# Designing a nanobody against a Paenibacillus ferredoxin-type protein

The target is a 2Fe-2S ferredoxin-type domain-containing protein from Paenibacillus.

Target sequence: MNPFRKLFGKKKPAAEAVETMERSAPGEATMLLKGRTIEKTVVPEPGKTILQHAKDHEIDWQHMCRRGTCARCRCQVIEGAELLEEPTEAELRRLDPEEFDEGFRLGCQAVVKEQGKIVARNKTYF

Starting nanobody, numbered sequentially along the chain: EVQLLESGGGLVQPGGSLRLSCAASGFAVDKHSMYWVRQAPGKGPEWVSTILSKNGRTYYADSVKGRFTISRDNSKNTLYLQMNSLRAEDTAVYYCAKGSYRGGRYGRDYRGQGTLVTVSS

Computed backbone of the complex, before any changes:
Amino acid sequence: MNPFRKLFGKKKPAAEAVETMERSAPGEATMLLKGRTIEKTVVPEPGKTILQHAKDHEIDWQHMCRRGTCARCRCQVIEGAELLEEPTEAELRRLDPEEFDEGFRLGCQAVVKEQGKIVARNKTYF
Amino acid sequence: EVQLLESGGGLVQPGGSLRLSCAASGFAVDKHSMYWVRQAPGKGPEWVSTILSKNGRTYYADSVKGRFTISRDNSKNTLYLQMNSLRAEDTAVYYCAKGSYRGGRYGRDYRGQGTLVTVSS
Repeated sequence: MNPFRKLFGKKKPAAEAVETMERSAPGEATMLLKGRTIEKTVVPEPGKTILQHAKDHEIDWQHMCRRGTCARCRCQVIEGAELLEEPTEAELRRLDPEEFDEGFRLGCQAVVKEQGKIVARNKTYF
Repeated sequence: EVQLLESGGGLVQPGGSLRLSCAASGFAVDKHSMYWVRQAPGKGPEWVSTILSKNGRTYYADSVKGRFTISRDNSKNTLYLQMNSLRAEDTAVYYCAKGSYRGGRYGRDYRGQGTLVTVSS
């Protein structure tokens, strides 16, 4: 049932090592976004792009067009790429295919599909 | 040093099939991401399909999804595009291309001279 829950209660010293909850992996819906100078961990919201999360939380993520044509929002997805929707046609047209092999996406195009742990860094060409 | 030679184009009726080949030299097709683009008369280049090197995933433009299949044969160092259910709007010169780490927005990728596909009744 909730074995690690035997600890009370409000989660004491040992229980705190658990603070991340019912089951580490599935319950940890976190997205660490690394902008130019600001890094924040936010809650990933399915249906929103990585750029939308960065803007909503005032992370200094570079962007310009939001259509996937300028690539200023380019980012490297370090962890959790499988939790994002597949690359859009705009991304596939704009980024070199070997960039996808290295985890690159366009932040304005990369939509969160599922909750889970994601780490991404804004990494423009400039 | 890197060379790509496309072949397999031709005249075909709507609904027909063709398989394009792209023979590569100077690099191994399984060690680099590769893709197809096409250019219809009077139009700019259009991305068609990509195969990624690390995980082998394939992607397709919406206009060809379900009809075209990208693949490669490492023993022949060749990339393929199987085209089924061809339509008049698929008429174009088709080019294969090798990805690069710095391709960016205008694809300074290596590509061949192309092979013409004409779909006409």

All structures and effects on binding described here are inferred by computation rather than observed in experiments.

## CDR1, CDR2 and the acidic surface

The first design puts lysine in place of Tyr59, a CDR2 residue that hydrogen-bonds to target Glu86 and rests against it, Pro87 and Leu92. It is predicted to bind far worse, so the starting sequence remains the parent, the best design so far. No reliable binding pose emerges. A positive charge might seem to suit target Glu86, but it apparently cannot make up for the ring and hydroxyl.

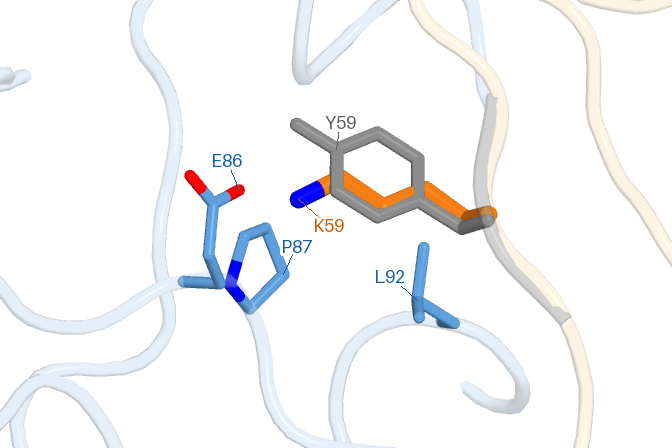
Lysine (orange) in place of Tyr59 (gray), overlaid on the parent's pose, with target Glu86, Pro87 and Leu92 (blue). Each close-up shows one of several predicted models, with close polar atoms joined by dashes; the text follows the consensus of the predictions, so the two can differ.

Next comes arginine in place of Ser33, which sits in CDR1 against target Pro97 and Glu98 and hydrogen-bonds to Asp101. The result is a large predicted loss. The nanobody cannot be placed with confidence, probably because arginine is too bulky here, however acidic the surroundings.

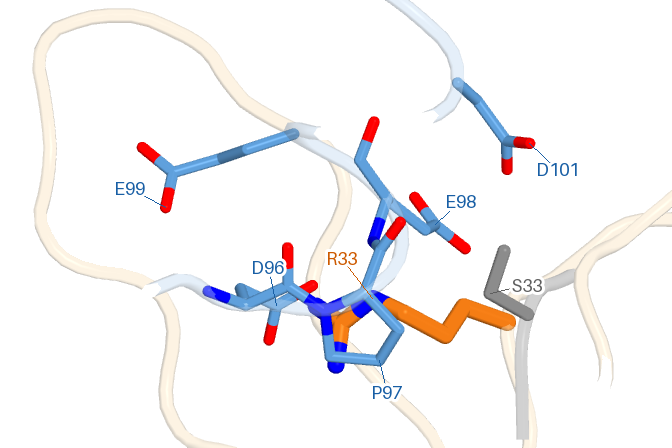
Arginine in place of Ser33, overlaid on the parent's pose, with target Asp96, Pro97, Glu98, Glu99 and Asp101.

The third design has arginine in place of Ser53 in CDR2 and phenylalanine in place of Tyr106 in CDR3. The serine hydrogen-bonds to target Asp101, while the tyrosine has no consistent contact. This design is predicted to bind better and becomes the parent. Arg53 keeps a backbone hydrogen bond to target Asp101 and forms salt bridges with Glu98, Asp101 and Glu102, although binder Arg105 leaves target Arg94. Phe106 also lacks a lasting contact, so charge pairing is the likelier explanation, but this design cannot separate the mutations.

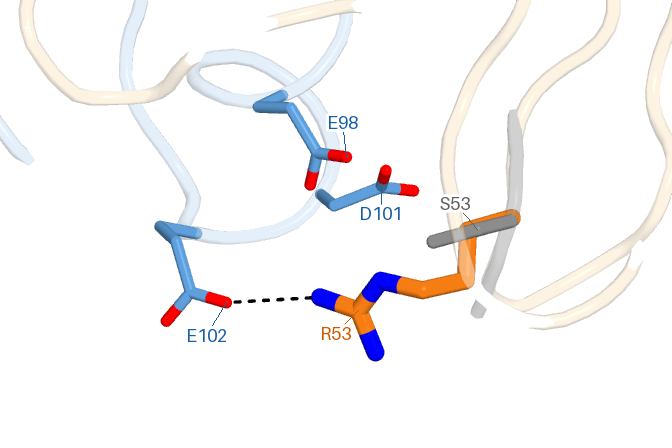
Arginine in place of Ser53, with target Glu98, Asp101 and Glu102.

Leucine in place of Tyr35 changes a CDR1 side chain that lies against target Pro97. The mutation is predicted to diminish binding. Leucine still reaches the proline, but neighboring contacts shift: binder Ser33 and Arg53 lose interactions with target Glu98, and binder Arg102 approaches the like-charged target Arg94. The larger ring may help seat the surrounding loops.

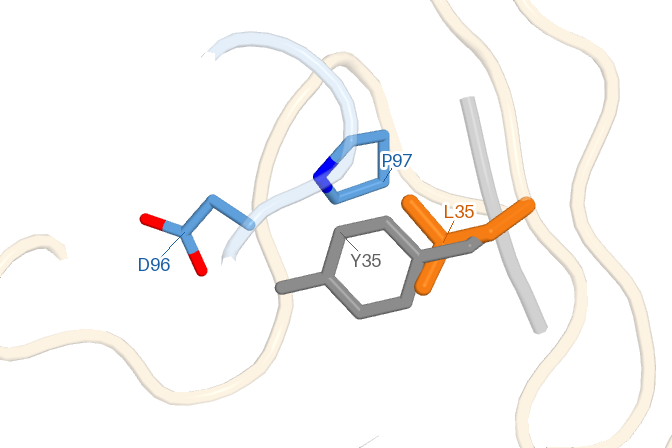
Leucine in place of Tyr35, with target Asp96 and Pro97.

Glycine in place of Ser33 removes the side chain from a residue touching target Pro97, Glu98 and Asp101. This design is a better predicted binder and is carried forward. Gly33 only grazes those residues, so added contact does not explain the gain. Leaving room for the target's helix may be worth more than the serine's hydrogen bonds.

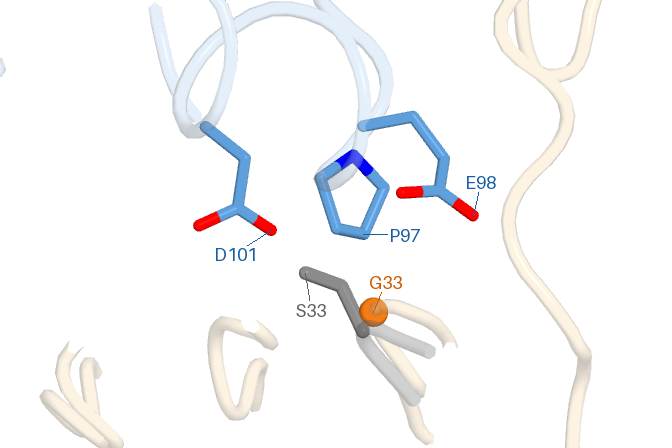
Glycine in place of Ser33, with target Pro97, Glu98 and Asp101.

The next design restores serine in place of Arg53, which in this parent contacts target Asp101 and forms salt bridges with Glu98 and Glu102. It is predicted to bind worse, and arginine stays. Serine hydrogen-bonds to target Asp101 but offers no salt bridges. Because binder Phe106 is unchanged, the comparison shows that Arg53 contributes in its own right, probably through its charge and reach.

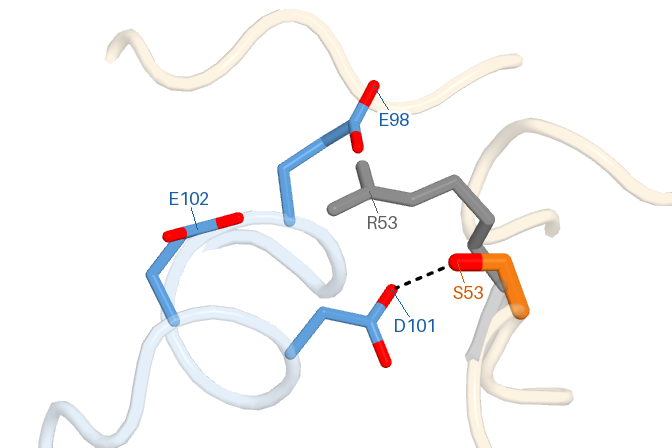
Serine in place of Arg53, with target Glu98, Asp101 and Glu102.

## CDR2 and CDR3, from target Glu86 to Phe104

One design combines lysine in place of Leu52 with glycine in place of Tyr101. The leucine, in CDR2, covers target Pro97 and Phe100, and the tyrosine, in CDR3, lies across target Glu98, Glu99, Glu102 and Phe104. Together the mutations give a predicted loss, and the parent stands. Lys52 touches target Phe100 and Asp101 but leaves Pro97, while Gly101 makes a backbone hydrogen bond to target Asp96. Both mutations give up packing, so from this design alone either could be responsible.

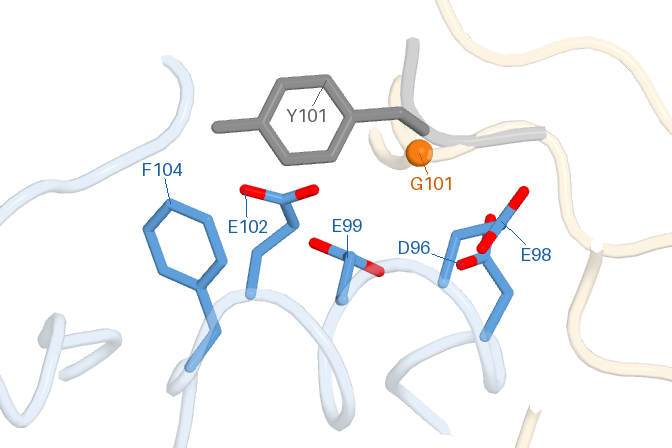
Glycine in place of Tyr101, with target Asp96, Glu98, Glu99, Glu102 and Phe104.

Lysine in place of Arg57 alters the CDR2 residue that forms a salt bridge with target Glu86. Predicted binding is essentially unchanged, and arginine is retained. Lysine makes the same bridge, suggesting that either positive group can serve.

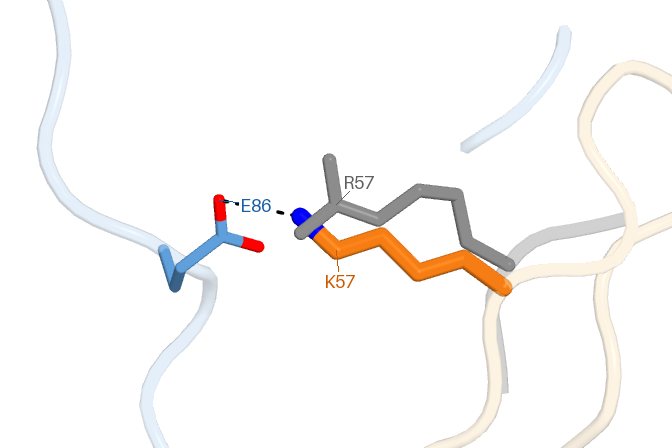
Lysine in place of Arg57, with target Glu86.

Glycine in place of Tyr101 now appears alone, removing the ring from target Glu98, Glu99, Glu102 and Phe104. It is predicted to boost binding, and this design becomes the parent. Backbone hydrogen bonds link Gly101 to target Asp96, and binder Gly103 to target Arg94, Glu99 and Tyr125. A more flexible CDR3 seems to settle closer, outweighing the salt bridges lost from binder Arg53 to target Glu98 and from binder Lys54 to target Glu102. The earlier paired loss therefore points to Lys52.

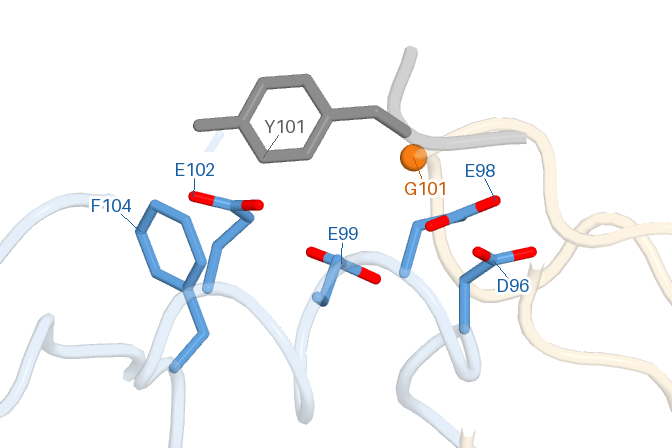
Glycine in place of Tyr101, with target Asp96, Glu98, Glu99, Glu102 and Phe104.

On the new parent, lysine in place of Arg57 again changes the partner of target Glu86. The design is predicted to bind about equally well and is not adopted. The salt bridge persists, so this position appears indifferent to the change in CDR3.

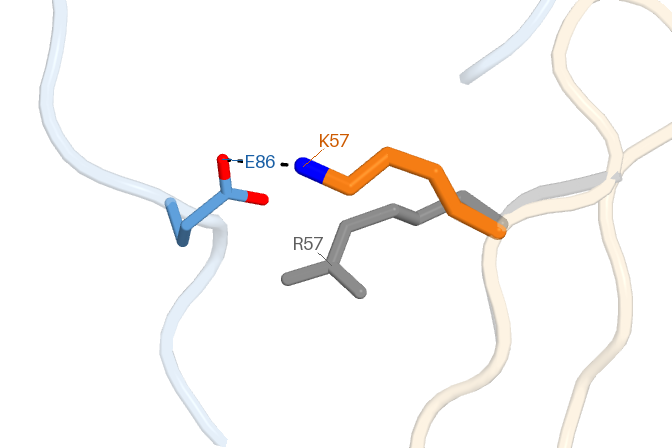
Lysine in place of Arg57, beside target Glu86.

Another design pairs lysine in place of Leu52 with tyrosine in place of Gly101. The leucine rests on target Pro97 and Phe100, and the glycine bonds through its backbone to target Asp96. This is a far poorer predicted binder, with no dependable pose. It undoes the favorable glycine and probably also pays for putting a charge on a nonpolar patch.

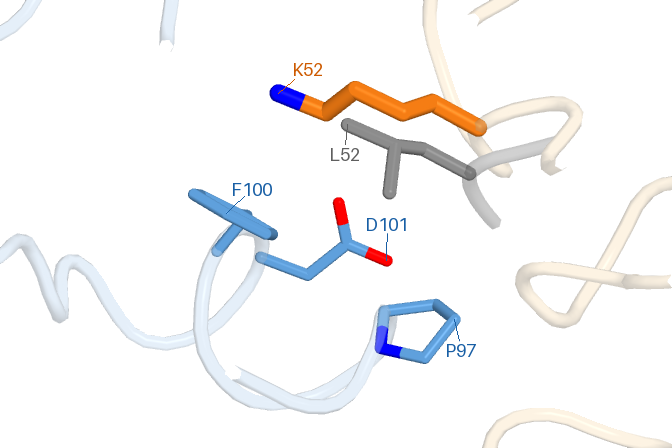
Lysine in place of Leu52, with target Pro97, Phe100 and Asp101.

## The surface around target Leu92 and Pro97

Isoleucine in place of Tyr59 comes together with lysine in place of Arg102. The tyrosine hydrogen-bonds to target Glu86 and lies on Pro87 and Leu92, whereas the arginine, in CDR3, only brushes target Asp96, Glu99 and Tyr125. The predicted loss is large. Ile59 retains only target Leu92, and although Lys102 gains a backbone hydrogen bond to target Asp96, binder Gly103 loses those to target Arg94 and Tyr125. Both the missing ring and a disturbed CDR3 may contribute.

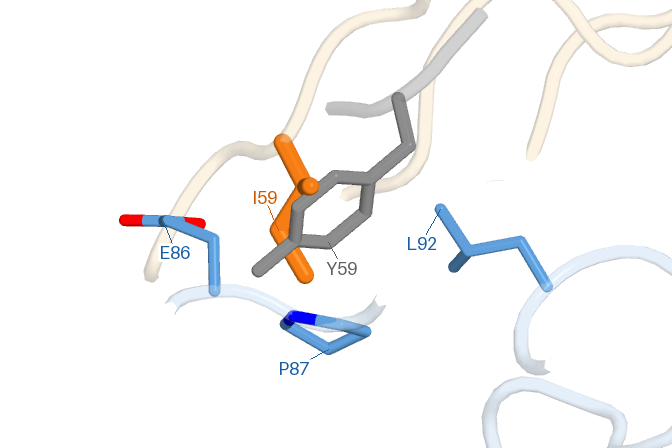
Isoleucine in place of Tyr59, with target Glu86, Pro87 and Leu92.

Tyrosine in place of Gly33 adds a ring where the parent just skims target Pro97, Glu98 and Asp101. The design is predicted to bind far worse. As with arginine at this position, no convincing complex is found, which suggests a lack of space regardless of charge.

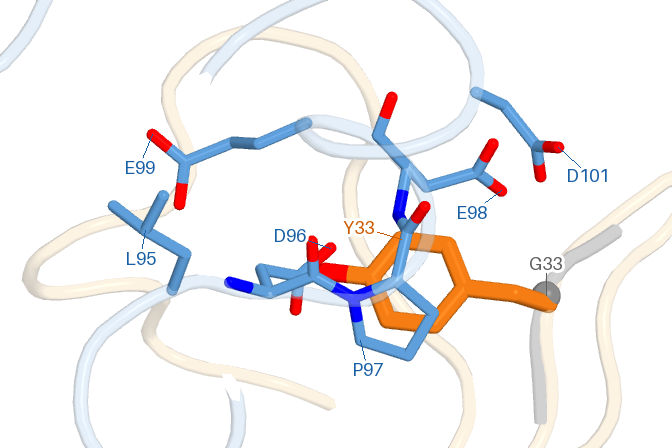
Tyrosine in place of Gly33, overlaid on the parent's pose, with target Leu95 through Glu99 and Asp101.

Alanine in place of Gly33 adds a methyl group at the same light contact with target Pro97, Glu98 and Asp101. It is predicted to diminish binding. Alanine fits against target Pro97 and Glu98 and makes a backbone hydrogen bond to the latter, yet binder Gly103 loses its bonds to target Arg94, Glu99 and Tyr125. Even a small side chain may hold the target slightly away from CDR3.

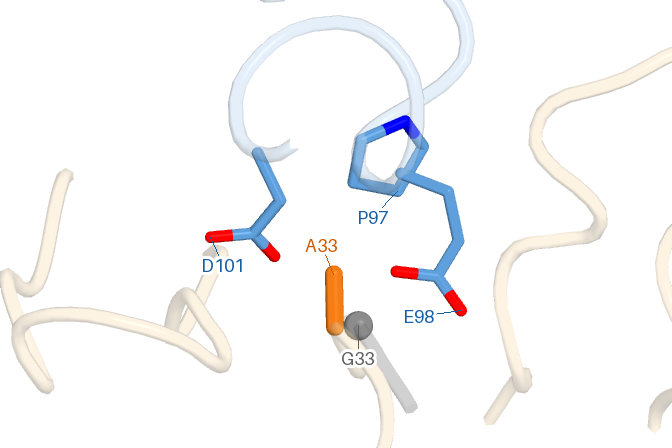
Alanine in place of Gly33, with target Pro97, Glu98 and Asp101.

Phenylalanine in place of Leu52 enlarges the nonpolar group facing target Pro97 and Phe100. The result is a poorer predicted binder. The ring keeps both contacts and also reaches target Leu92, so the contacts do not explain the loss. Leucine may simply fit with less strain.

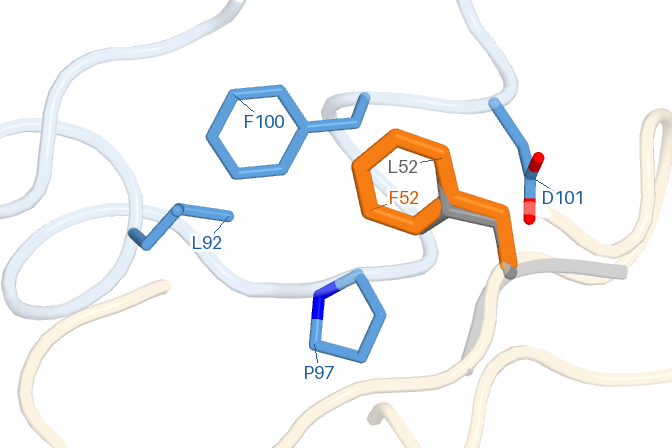
Phenylalanine in place of Leu52, with target Leu92, Pro97, Phe100 and Asp101.

## Hydrogen bonds to target Asp96, Glu86 and Asp101

Proline in place of Ser100 changes a CDR3 residue that has a backbone hydrogen bond to target Asp96. Predicted binding falls sharply. The pose shifts and Pro100 scarcely meets the aspartate. Binder Gly101 and Gly103 lose their bonds to target Asp96 and Arg94, respectively, and binder Arg53 loses its bridge to target Glu102. Proline lacks an amide hydrogen and restricts the backbone, either of which could unseat the loop.

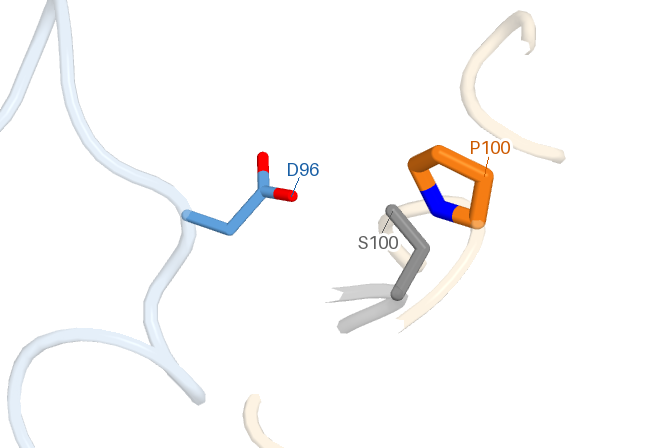
Proline in place of Ser100, with target Asp96.

Leucine in place of Tyr59 exchanges the side chain spanning target Glu86, Pro87 and Leu92 for an aliphatic one. This design is predicted to bind worse. Like isoleucine, leucine touches only target Leu92, and framework Trp47 of the binder also loses contact with target Glu89. Hydrophobicity alone seems insufficient without tyrosine's reach and hydroxyl.

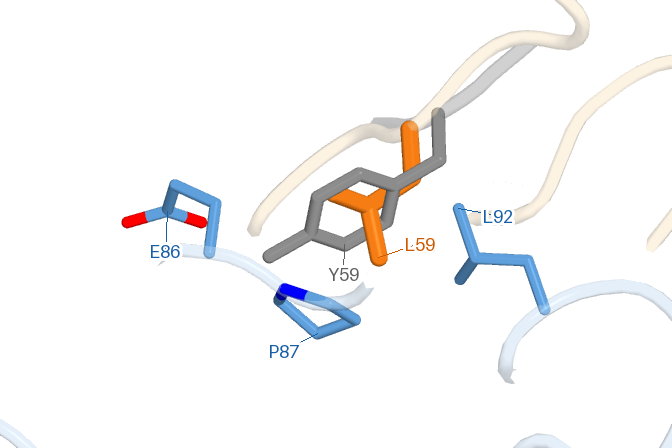
Leucine in place of Tyr59, with target Glu86, Pro87 and Leu92.

Serine in place of Lys54 shortens a CDR2 residue that leans on target Asp101 and makes a backbone hydrogen bond to it. There is no clear predicted gain or loss, so lysine stays. Serine keeps the backbone bond and adds a side-chain bond to the same aspartate, while binder Arg53 regains its bridge to target Glu98. The backbone probably matters more here than the charge.

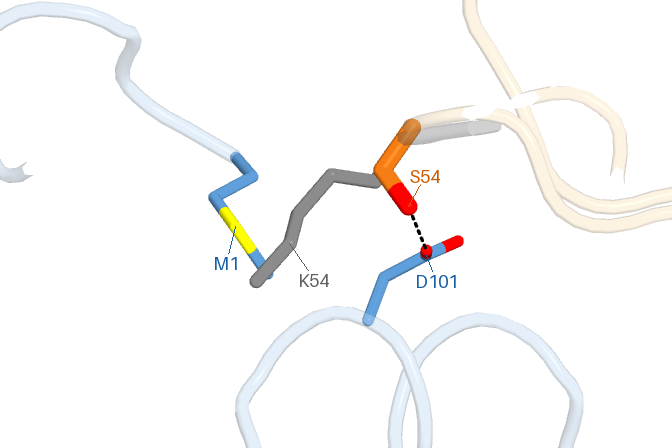
Serine in place of Lys54, with target Met1 and Asp101.

## The whole interface

The best design has glycine in place of Ser33, arginine in place of Ser53, glycine in place of Tyr101 and phenylalanine in place of Tyr106, the last never tested alone. It is predicted to bind far better than the starting nanobody, and its interface is modelled with confidence.

Final sequence: EVQLLESGGGLVQPGGSLRLSCAASGFAVDKHGMYWVRQAPGKGPEWVSTILRKNGRTYYADSVKGRFTISRDNSKNTLYLQMNSLRAEDTAVYYCAKGSGRGGRFGRDYRGQGTLVTVSS

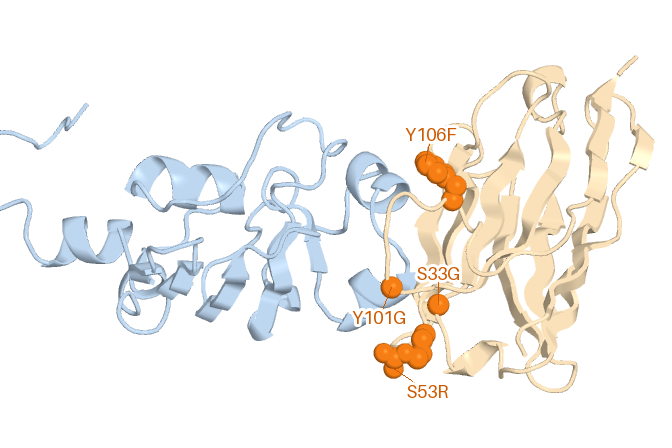
The final complex, with the target pale blue, the binder pale orange and side chains that differ from the start as orange spheres.

The predictions favor a binder that covers the target's nonpolar Leu92, Pro97 and Phe100 while pairing with the acidic residues around them. In the nanobody, Tyr35, Leu52 and Tyr59 carry this packing and outperform every replacement tried, with Tyr59 also bonding to target Glu86. Binder His32, Trp47 and Thr50 make contacts too, but their preferences are untested.

Positive charge is favored at binder position 53, where arginine reaches target Asp101 and Glu102. Position 57 accepts arginine or lysine, and position 54 lysine or serine. Glycine is preferred at binder positions 33 and 101, apparently letting CDR3 make backbone hydrogen bonds with target Arg94, Asp96, Glu99 and Tyr125.

The predictions disfavor a side chain at binder position 33, especially a large one, as well as lysine or phenylalanine at 52, loss of the tyrosine at 35 or 59, and proline at 100. On this target, a close approach of the binder's backbone appears to be worth more than simply adding side-chain contacts.